Side-chain chemistry of an antibody Fv at an acidic site on a cupin domain

A surface crowded with carboxylates is a difficult one to bind. Each acidic group gives up water when buried and needs a charged or hydrogen-bonding partner in return. The site studied here, on a cupin type-2 domain-containing protein from Croceibacterium, posed this problem across its loops and a glutamate-rich helix. All structures and binding effects described below were computed, and none was measured.

The target sequence was: MAVFNKDIIAQTTKNTHWQKEVYYDEQCQIVMMHIEPGMDIGEETHEADQTTFFVSGEGQAVIDGSKTKVSENHLIVIPKGANHNIINKGDEPLKLFTIYSPPAEPEGVSFKTKEEAEEAEDD

The starting Fv was: VH: EVQLLESGPGLVKPSQTLSLTCTVSGGSISSSNRRWSWIRQHPGKGLEWIGYISHRDITYYNPSLKSRVAMSVDTSKNQFSLTLSSVTAADTAVYYCARIGRYSKSAKIWGQGTLVTVSS VL: DIQMTQSPSSLSASVGDRVTIACRASQSIINRLNWYQQKPGKAPKLLIYAASRLQSGVPSRFSGSGSGTDFTLTISSVRPEDFATYFCQQGFSTPYTFGQGTKVDIK

Folding the sequences together gives this model.
């Protein structure tokens, strides 16, 4: 029986896509992200609990206005409906993966760059 | 083409509740992960963001208005709405509904605007 | 709240002039800065989003630059239809605040 079983640290470390899904089902979606220095994801809210694990880099999570430092090996849980942003505060890429419960992004989401994702965001 | 249209009374008495509805046409509120927003423009002043709502009733309000504002969405009618309680003359403004971008938070689509006057 | 300060509050220009409008944020907003044009009696119209990205259908004479706290809208050669009021707006953190506007008048 085949199950999803990946070295997610290795996969996220190698990832250069702004956003890339690695798993999707009706209850769970896993998405890797790569955030360039000086950039952020952008303020947003989701209909899902969002568990984010930071593989490398230094950043700041802003959750309903409360700021917290995030870095390698940190895990945060952002409850559904919380207004949040993740900001790269370091000089290296901030690499992370997020588990959405349930899915919060379109199935198969993949954007090589932040600009590509921003161009697609409204239309 | 997605279009937005505000509707509601143009005159509201002080201390009462202002109610506005935005009707979305040419697209579905429930078919996208977009934010549906109200923005107002006071006479002789600039623009003020009021809040947004998602199609699943996730809301965020300007703190200056939070105690008086409520927003709702009715996906079956493809509408979203604003109420603002305990109004005063300071709430006189042109009220716009808008769809804002997920990341940029830019208002790419605006309604035509509706003037609401708070007067006795 | 992040305060957005535009300068100048008004300016006069002749057709063909290069016009620049500055917008300063009270704290870093990275690149989350949008520019709008508004003509009397009409809703604002988005020109630039994410500091420098031109909205579809907006003439290429409009451009935006800047990051962090300091941003500029440029009209390379002003046309008669460009005489309007311009607003900047930050999309970094709620509430998404606007500048007080810059009125561009014909000289």
């Amino acid at each position: 029986m085949a199950v999803f079983n990946k070295d997610i640290i290795a996969q996220t470390t190698k990832n250069t896509h702004w956003q890339k899904e690695v798993y999707y089902d009706e209850q769970c979606q896993i998405v890797m992200m790569h955030i360039e220095p000086g950039m952020d994801i952008g303020e947003e809210t989701h209909e899902a609990d969002q568990t984010t694990f930071f593989v490398s880099g230094e950043g700041q999570a802003v959750i309903d206005g409360s700021k917290t430092k995030v870095s390698e090996n940190h895990l945060i849980v952002i409850p559904k409906g919380a207004n949040h942003n993740i900001i790269n505060k370091g000089d290296e890429p901030l690499k992370l993966f997020t588990i959405y419960s349930p899915p919060a992004e379109p199935e198969g989401v993949s954007f090589k760059t932040k600009e590509e994702a921003e161009e697609a965001e409204d239309d | 083409e997605v279009q937005l249209l505000e509707s509601g009374p143009g005159l509201v008495k002080p201390s009462q509740t202002l109610s506005l509805t935005c009707t979305v046409s040419g697209g579905s509120i429930s078919s996208s992960n977009r934010r549906w927003s109200w923005i107002r423009q006071h006479p002789g002043k600039g623009l003020e963001w009021i809040g947004y709502i998602s199609h699943r009733d996730i809301t965020y309000y300007n703190p200056s208005l939070k105690s008086r504002v409520a927003m709702s969405v009715d996906t079956s009618k493809n509408q979203f709405s604003l109420t603002l309680s305990s109004v005063t003359a300071a709430d006189t403004a042109v009220y716009y509904c808008a769809r804002i971008g997920r990341y940029s938070k830019s208002a790419k689509i605006w309604g035509q605007g509706t003037l609401v006057t708070v007067s006795s | 709240d992040i305060q957005m300060t535009q300068s100048p509050s008004s300016l006069s220009a002749s057709v063909g002039d290069r016009v620049t409008i500055a917008c300063r944020a009270s704290q870093s907003i990275i690149n989350r800065l949008n520019w709008y044009q508004q003509k009397p009696g009409k809703a604002p119209k988005l020109l630039i989003y994410a500091a420098s990205r031109l909205q579809s259908g907006v003439p290429s004479r409009f451009s935006g630059s800047g990051s962090g706290t300091d941003f500029t809208l440029t009209i390379s050669s002003v046309r008669p239809e460009d005489f309007a009021t311009y607003f900047c707006q930050q999309g970094f953190s709620t509430p998404y605040t606007f500048g007080q506007g810059t009125k561009v008048d014909i000289k």

Binder residues are marked HC (heavy chain) or LC (light chain), and unmarked residues belong to the target. Numbering is sequential along each chain. Each step was made on the running best, initially the starting Fv, and compared with it.

The first step was HC R35Y in CDR-H1, where the arginine hydrogen-bonded to the backbone and side chain of Thr45. The model suggested that the mutation left affinity about where it was, and it was not kept. Tyrosine retained the backbone bond, so a neutral donor seemed adequate here.

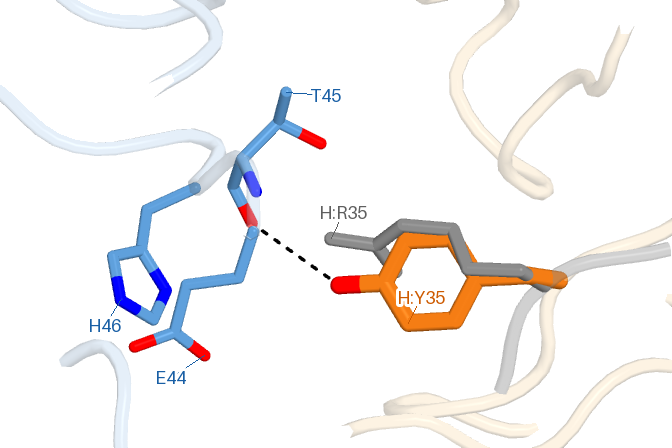
HC R35Y beside target Glu44, Thr45 and His46, with the old side chain gray, the new one orange and target residues blue. The close-ups each come from a single predicted structure, whose polar contacts are dashed; a bond that most other predictions lack is treated as absent in the text.

HC K108R changed a CDR-H3 lysine that formed salt bridges with Glu121 and Asp122 on the helix. It was expected to leave binding essentially as it was, and the lysine stayed. Arginine bridged only to Asp122, but preserving the positive charge was apparently enough.

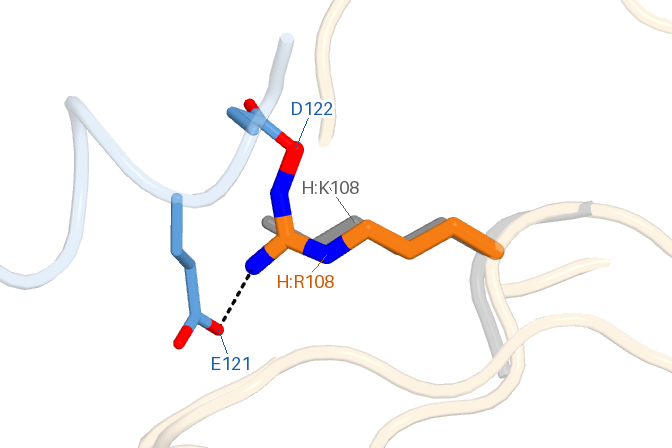
HC K108R with target Glu121 and Asp122.

The next step combined HC Y60N and HC R102K. In CDR-H2, the tyrosine lay against Thr45 and Asn83 and hydrogen-bonded to Asp64. In CDR-H3, the arginine paired with Glu44 and Glu105, and its backbone bonded to Asp122. Following these mutations, predicted binding was enhanced, and the variant became the running best. HC Asn60 hydrogen-bonded to Asn83, while HC Lys102 kept the Glu105 bridge. HC Arg35 took over Glu44, and HC Arg99 reached Asp122 as HC Lys108 released it. This redistribution of charge pairs may have helped, but neither mutation could be credited individually.

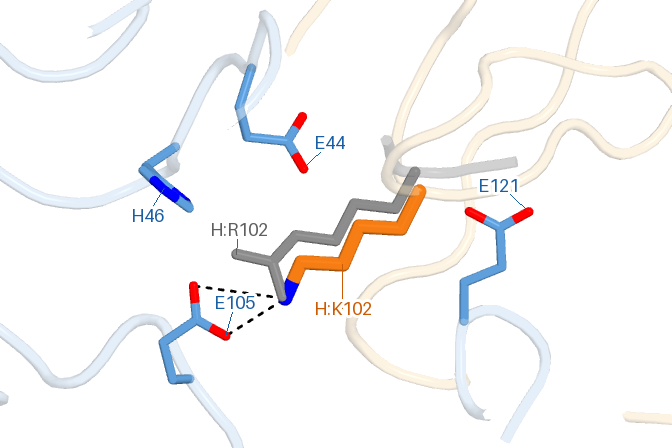
HC R102K with target Glu44, His46, Glu105 and Glu121.

LC F92N replaced a CDR-L3 phenylalanine that rested on Ile87, in a target strand. The variant was predicted to bind far more loosely than the running best and was discarded. Asparagine only grazed Glu43, and the bridges from HC Arg35 and HC Arg99 disappeared. A small polar group probably could not replace the nonpolar bulk that helped seat the Fv.

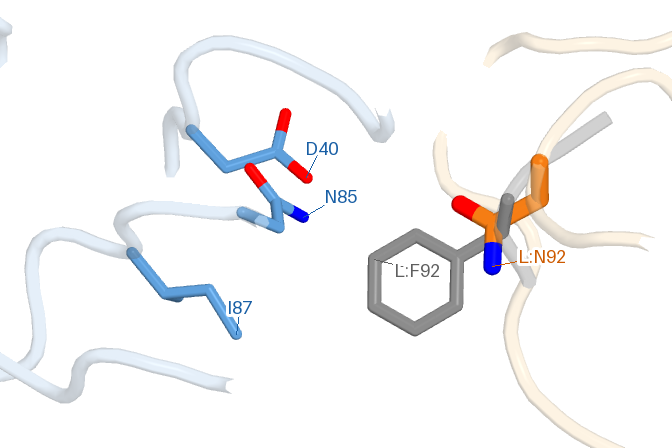
LC F92N with target Asp40, Asn85 and Ile87.

LC T94P, in the same loop, altered a threonine that hydrogen-bonded to Glu43 through both backbone and side chain. In the model it appeared detrimental to binding, and it was dropped. Proline, having neither a backbone NH nor a hydroxyl, merely lay against Glu43. New bonds to that glutamate from HC Tyr52 and HC Lys105 apparently did not make up the loss.

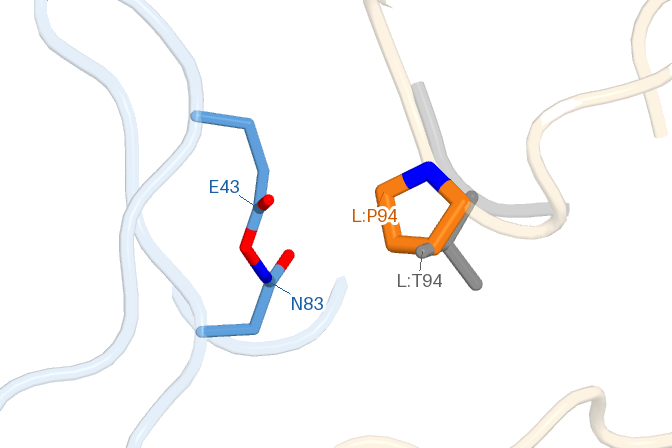
LC T94P with target Glu43 and Asn83.

HC K108H and LC F92T were then introduced together. The lysine touched Asp122 and bridged to Glu121, and the phenylalanine covered Ile87. Carrying both, the binder formed a predicted interaction far weaker than that of the running best, and the pair was rejected. The shorter, largely neutral histidine made no stable target contact, and threonine left Ile87 for a marginal contact with Glu43. Either the lost charge or the lost bulk could have been responsible.

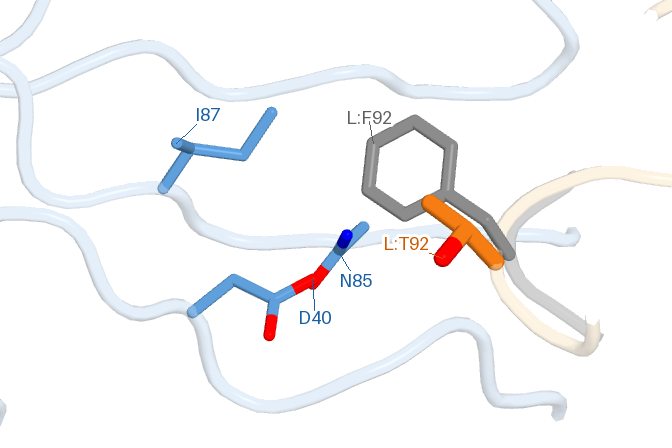
LC F92T with target Asp40, Asn85 and Ile87.

HC S104P changed a CDR-H3 serine whose backbone and hydroxyl both bonded to Glu121. The model suggested that it left affinity much lower than before, so the serine was retained. Proline scarcely reached Glu121, although the HC Lys102 backbone gained a bond there. Removing the serine's donors while constraining the loop probably explained the cost.

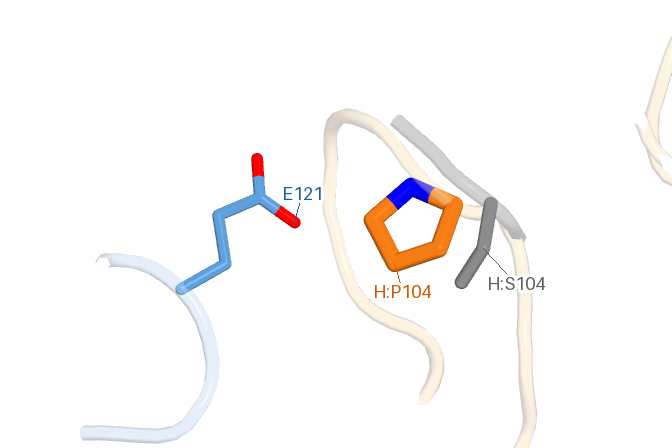
HC S104P with target Glu121.

LC R32Y was made in CDR-L1. The arginine bridged to Asp40 and Glu118 and bonded to the Ile41 backbone, while sitting near the like charge of Lys114. The mutation was expected to improve binding and was carried into the new running best. Tyrosine lay against Asp40 and hydrogen-bonded to both it and Lys114. Elsewhere, HC Tyr103 gained contact with Trp18 and HC Lys108 regained Asp122, though heavy-chain bonds to Thr45 were lost. A neutral hydroxyl probably suited this patch of mixed charge because it could engage both signs without repulsion.

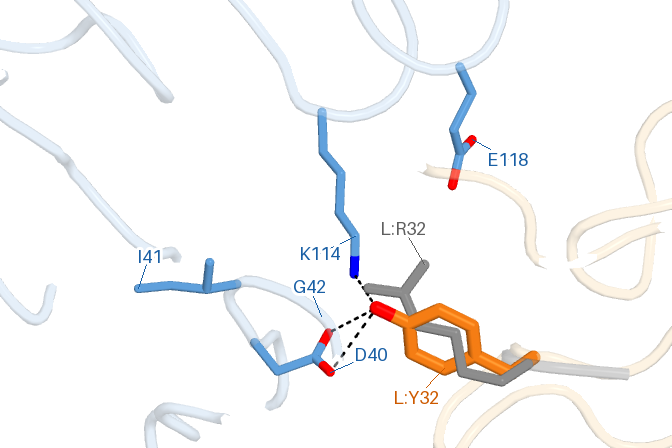
LC R32Y with target Asp40, Ile41, Gly42, Lys114 and Glu118.

The following step paired HC R34M with LC F92L. The CDR-H1 arginine bonded to the Glu121 backbone, and the phenylalanine still rested on Ile87. After these mutations, predicted binding was essentially unaltered, and neither was adopted. Methionine only brushed Glu121 and Asp122, leucine brushed Asp40, Glu43 and Asn85, and HC Arg99 again bridged to Asp122. Since the Ile87 contact was lost without evident cost, hydrophobic bulk at LC position 92 may have mattered more than that particular contact, although the pairing left this uncertain.

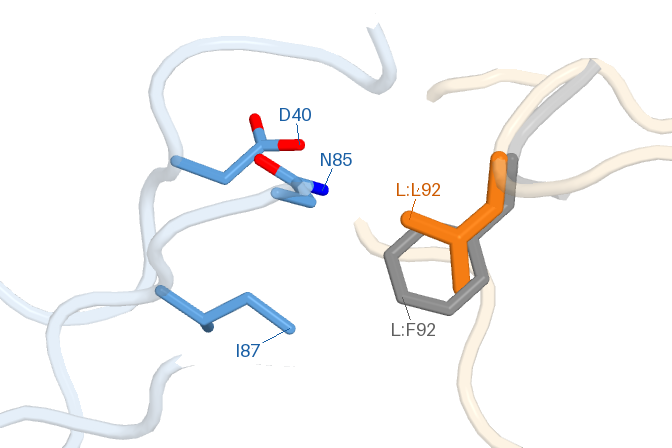
LC F92L with target Asp40, Asn85 and Ile87.

HC K102Y replaced the lysine that bridged to Glu105 and bonded through its backbone to Glu121. The computed outcome was a binder likely on par with the running best, which stayed unchanged. Tyrosine kept the backbone bond, hydrogen-bonded to Glu105 and lay against Glu44. These contacts seemed to compensate for the missing charge.

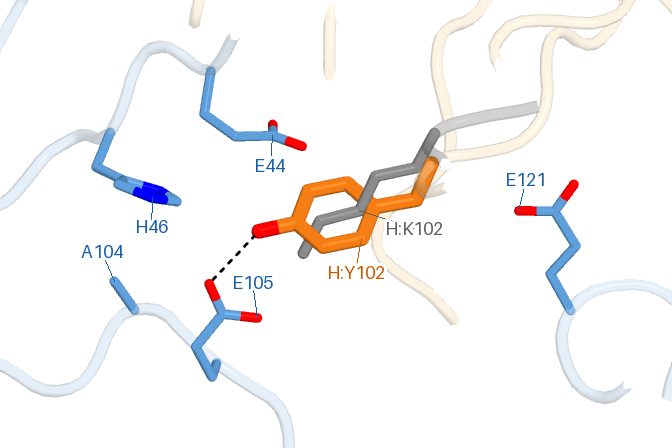
HC K102Y with target Glu44, His46, Ala104, Glu105 and Glu121.

HC N60W was next combined with HC S104E. The asparagine by now only skirted Glu43 and Asn83, while the serine held its bonds to Glu121. The pair appeared strongly detrimental to predicted binding and was set aside. Tryptophan found no lasting contact, the new glutamate sat near Glu121, and HC Lys108 lost its bridge to that residue. Charge repulsion was a plausible cause, but the tryptophan may have contributed.

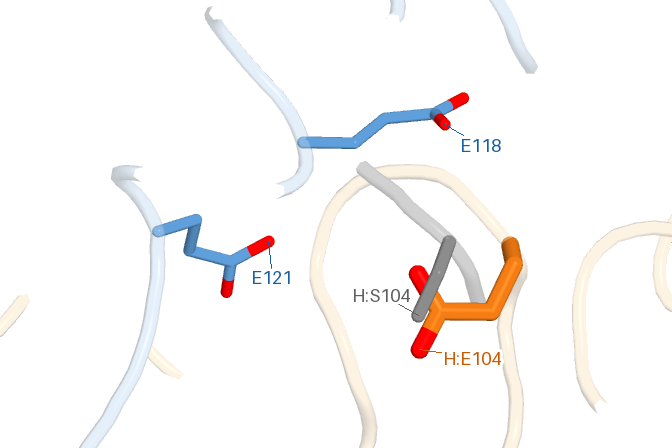
HC S104E with target Glu118 and Glu121.

HC S104N changed the same Glu121-bound serine on its own. Carrying it, the binder formed a modelled interaction weaker than that of the running best, and it was not retained. Asparagine made only glancing contact with Glu118 and Glu121, while HC Tyr103 lost Trp18 and HC Lys108 lost its Glu121 bridge. Polarity alone thus seemed insufficient, and the position probably required serine's compact geometry.

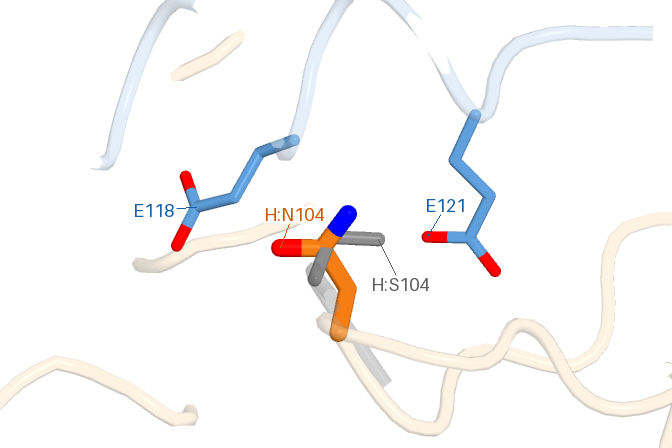
HC S104N with target Glu118 and Glu121.

HC G101T was introduced with LC R53H. The CDR-H3 glycine hardly met Glu121, whereas the CDR-L2 arginine lay along Glu115 and Glu119 and bridged to Glu118 and Glu119. The model suggested that the pair left affinity lower than before, and both were discarded. Histidine kept only the Glu115 contact. Threonine remained marginal to Glu121, but HC Ser104 and HC Lys108 lost their bonds to it. Lost charge pairing, a disturbed CDR-H3, or both could have accounted for the result.

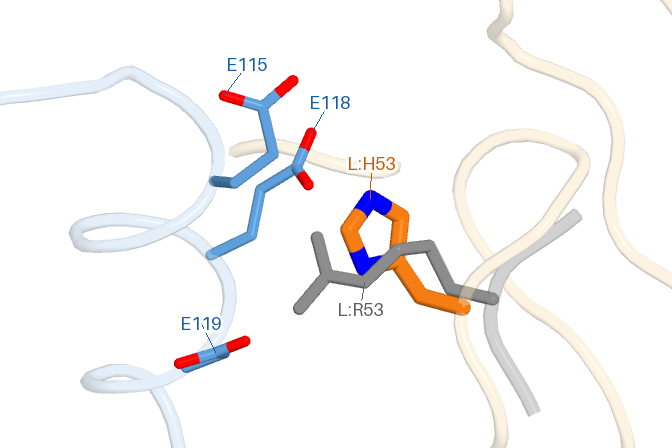
LC R53H with target Glu115, Glu118 and Glu119.

HC I58V shortened a CDR-H2 isoleucine lying against Thr45, His46 and Glu47. It was expected to leave binding much as it was, and the isoleucine was kept. Valine still met Thr45 and Glu47, suggesting that the His46 contact added little.

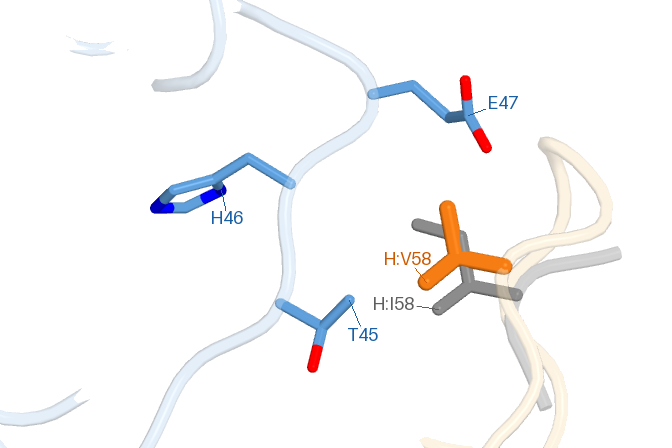
HC I58V with target Thr45, His46 and Glu47.

The best design overall carried HC Y60N, HC R102K and LC R32Y. It was predicted to bind far better than the starting Fv, and its interface was modelled with confidence.

Its sequence was: VH: EVQLLESGPGLVKPSQTLSLTCTVSGGSISSSNRRWSWIRQHPGKGLEWIGYISHRDITNYNPSLKSRVAMSVDTSKNQFSLTLSSVTAADTAVYYCARIGKYSKSAKIWGQGTLVTVSS VL: DIQMTQSPSSLSASVGDRVTIACRASQSIINYLNWYQQKPGKAPKLLIYAASRLQSGVPSRFSGSGSGTDFTLTISSVRPEDFATYFCQQGFSTPYTFGQGTKVDIK

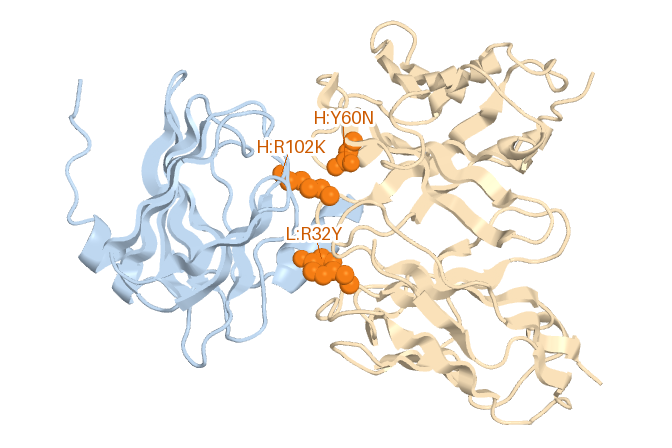
The final complex, with the target pale blue, the binder pale orange and side chains that differ from the start shown as orange spheres.

Taken together, the predictions favored precisely placed hydrogen-bond donors, with positive charge at selected positions. Glu121 was best served by serine at HC 104 and a nearby lysine or arginine at HC 108, while HC Tyr103 and LC Arg53 also lay along the helix. Glu43 favored the donors of LC Thr94, and the Asp40 and Lys114 patch favored tyrosine over arginine at LC 32. LC 92 appeared to need a large hydrophobic side chain. More latitude existed at HC 35 and HC 102, which accepted a cation or tyrosine, and at HC 58, which accepted isoleucine or valine. The predictions argued against proline where the backbone bonded to a glutamate, asparagine at HC 104 and a small polar residue at LC 92. Less certainly, because these were only tried in pairs, they also disfavored an acid facing Glu121 and histidine in place of the cations that reached the helix.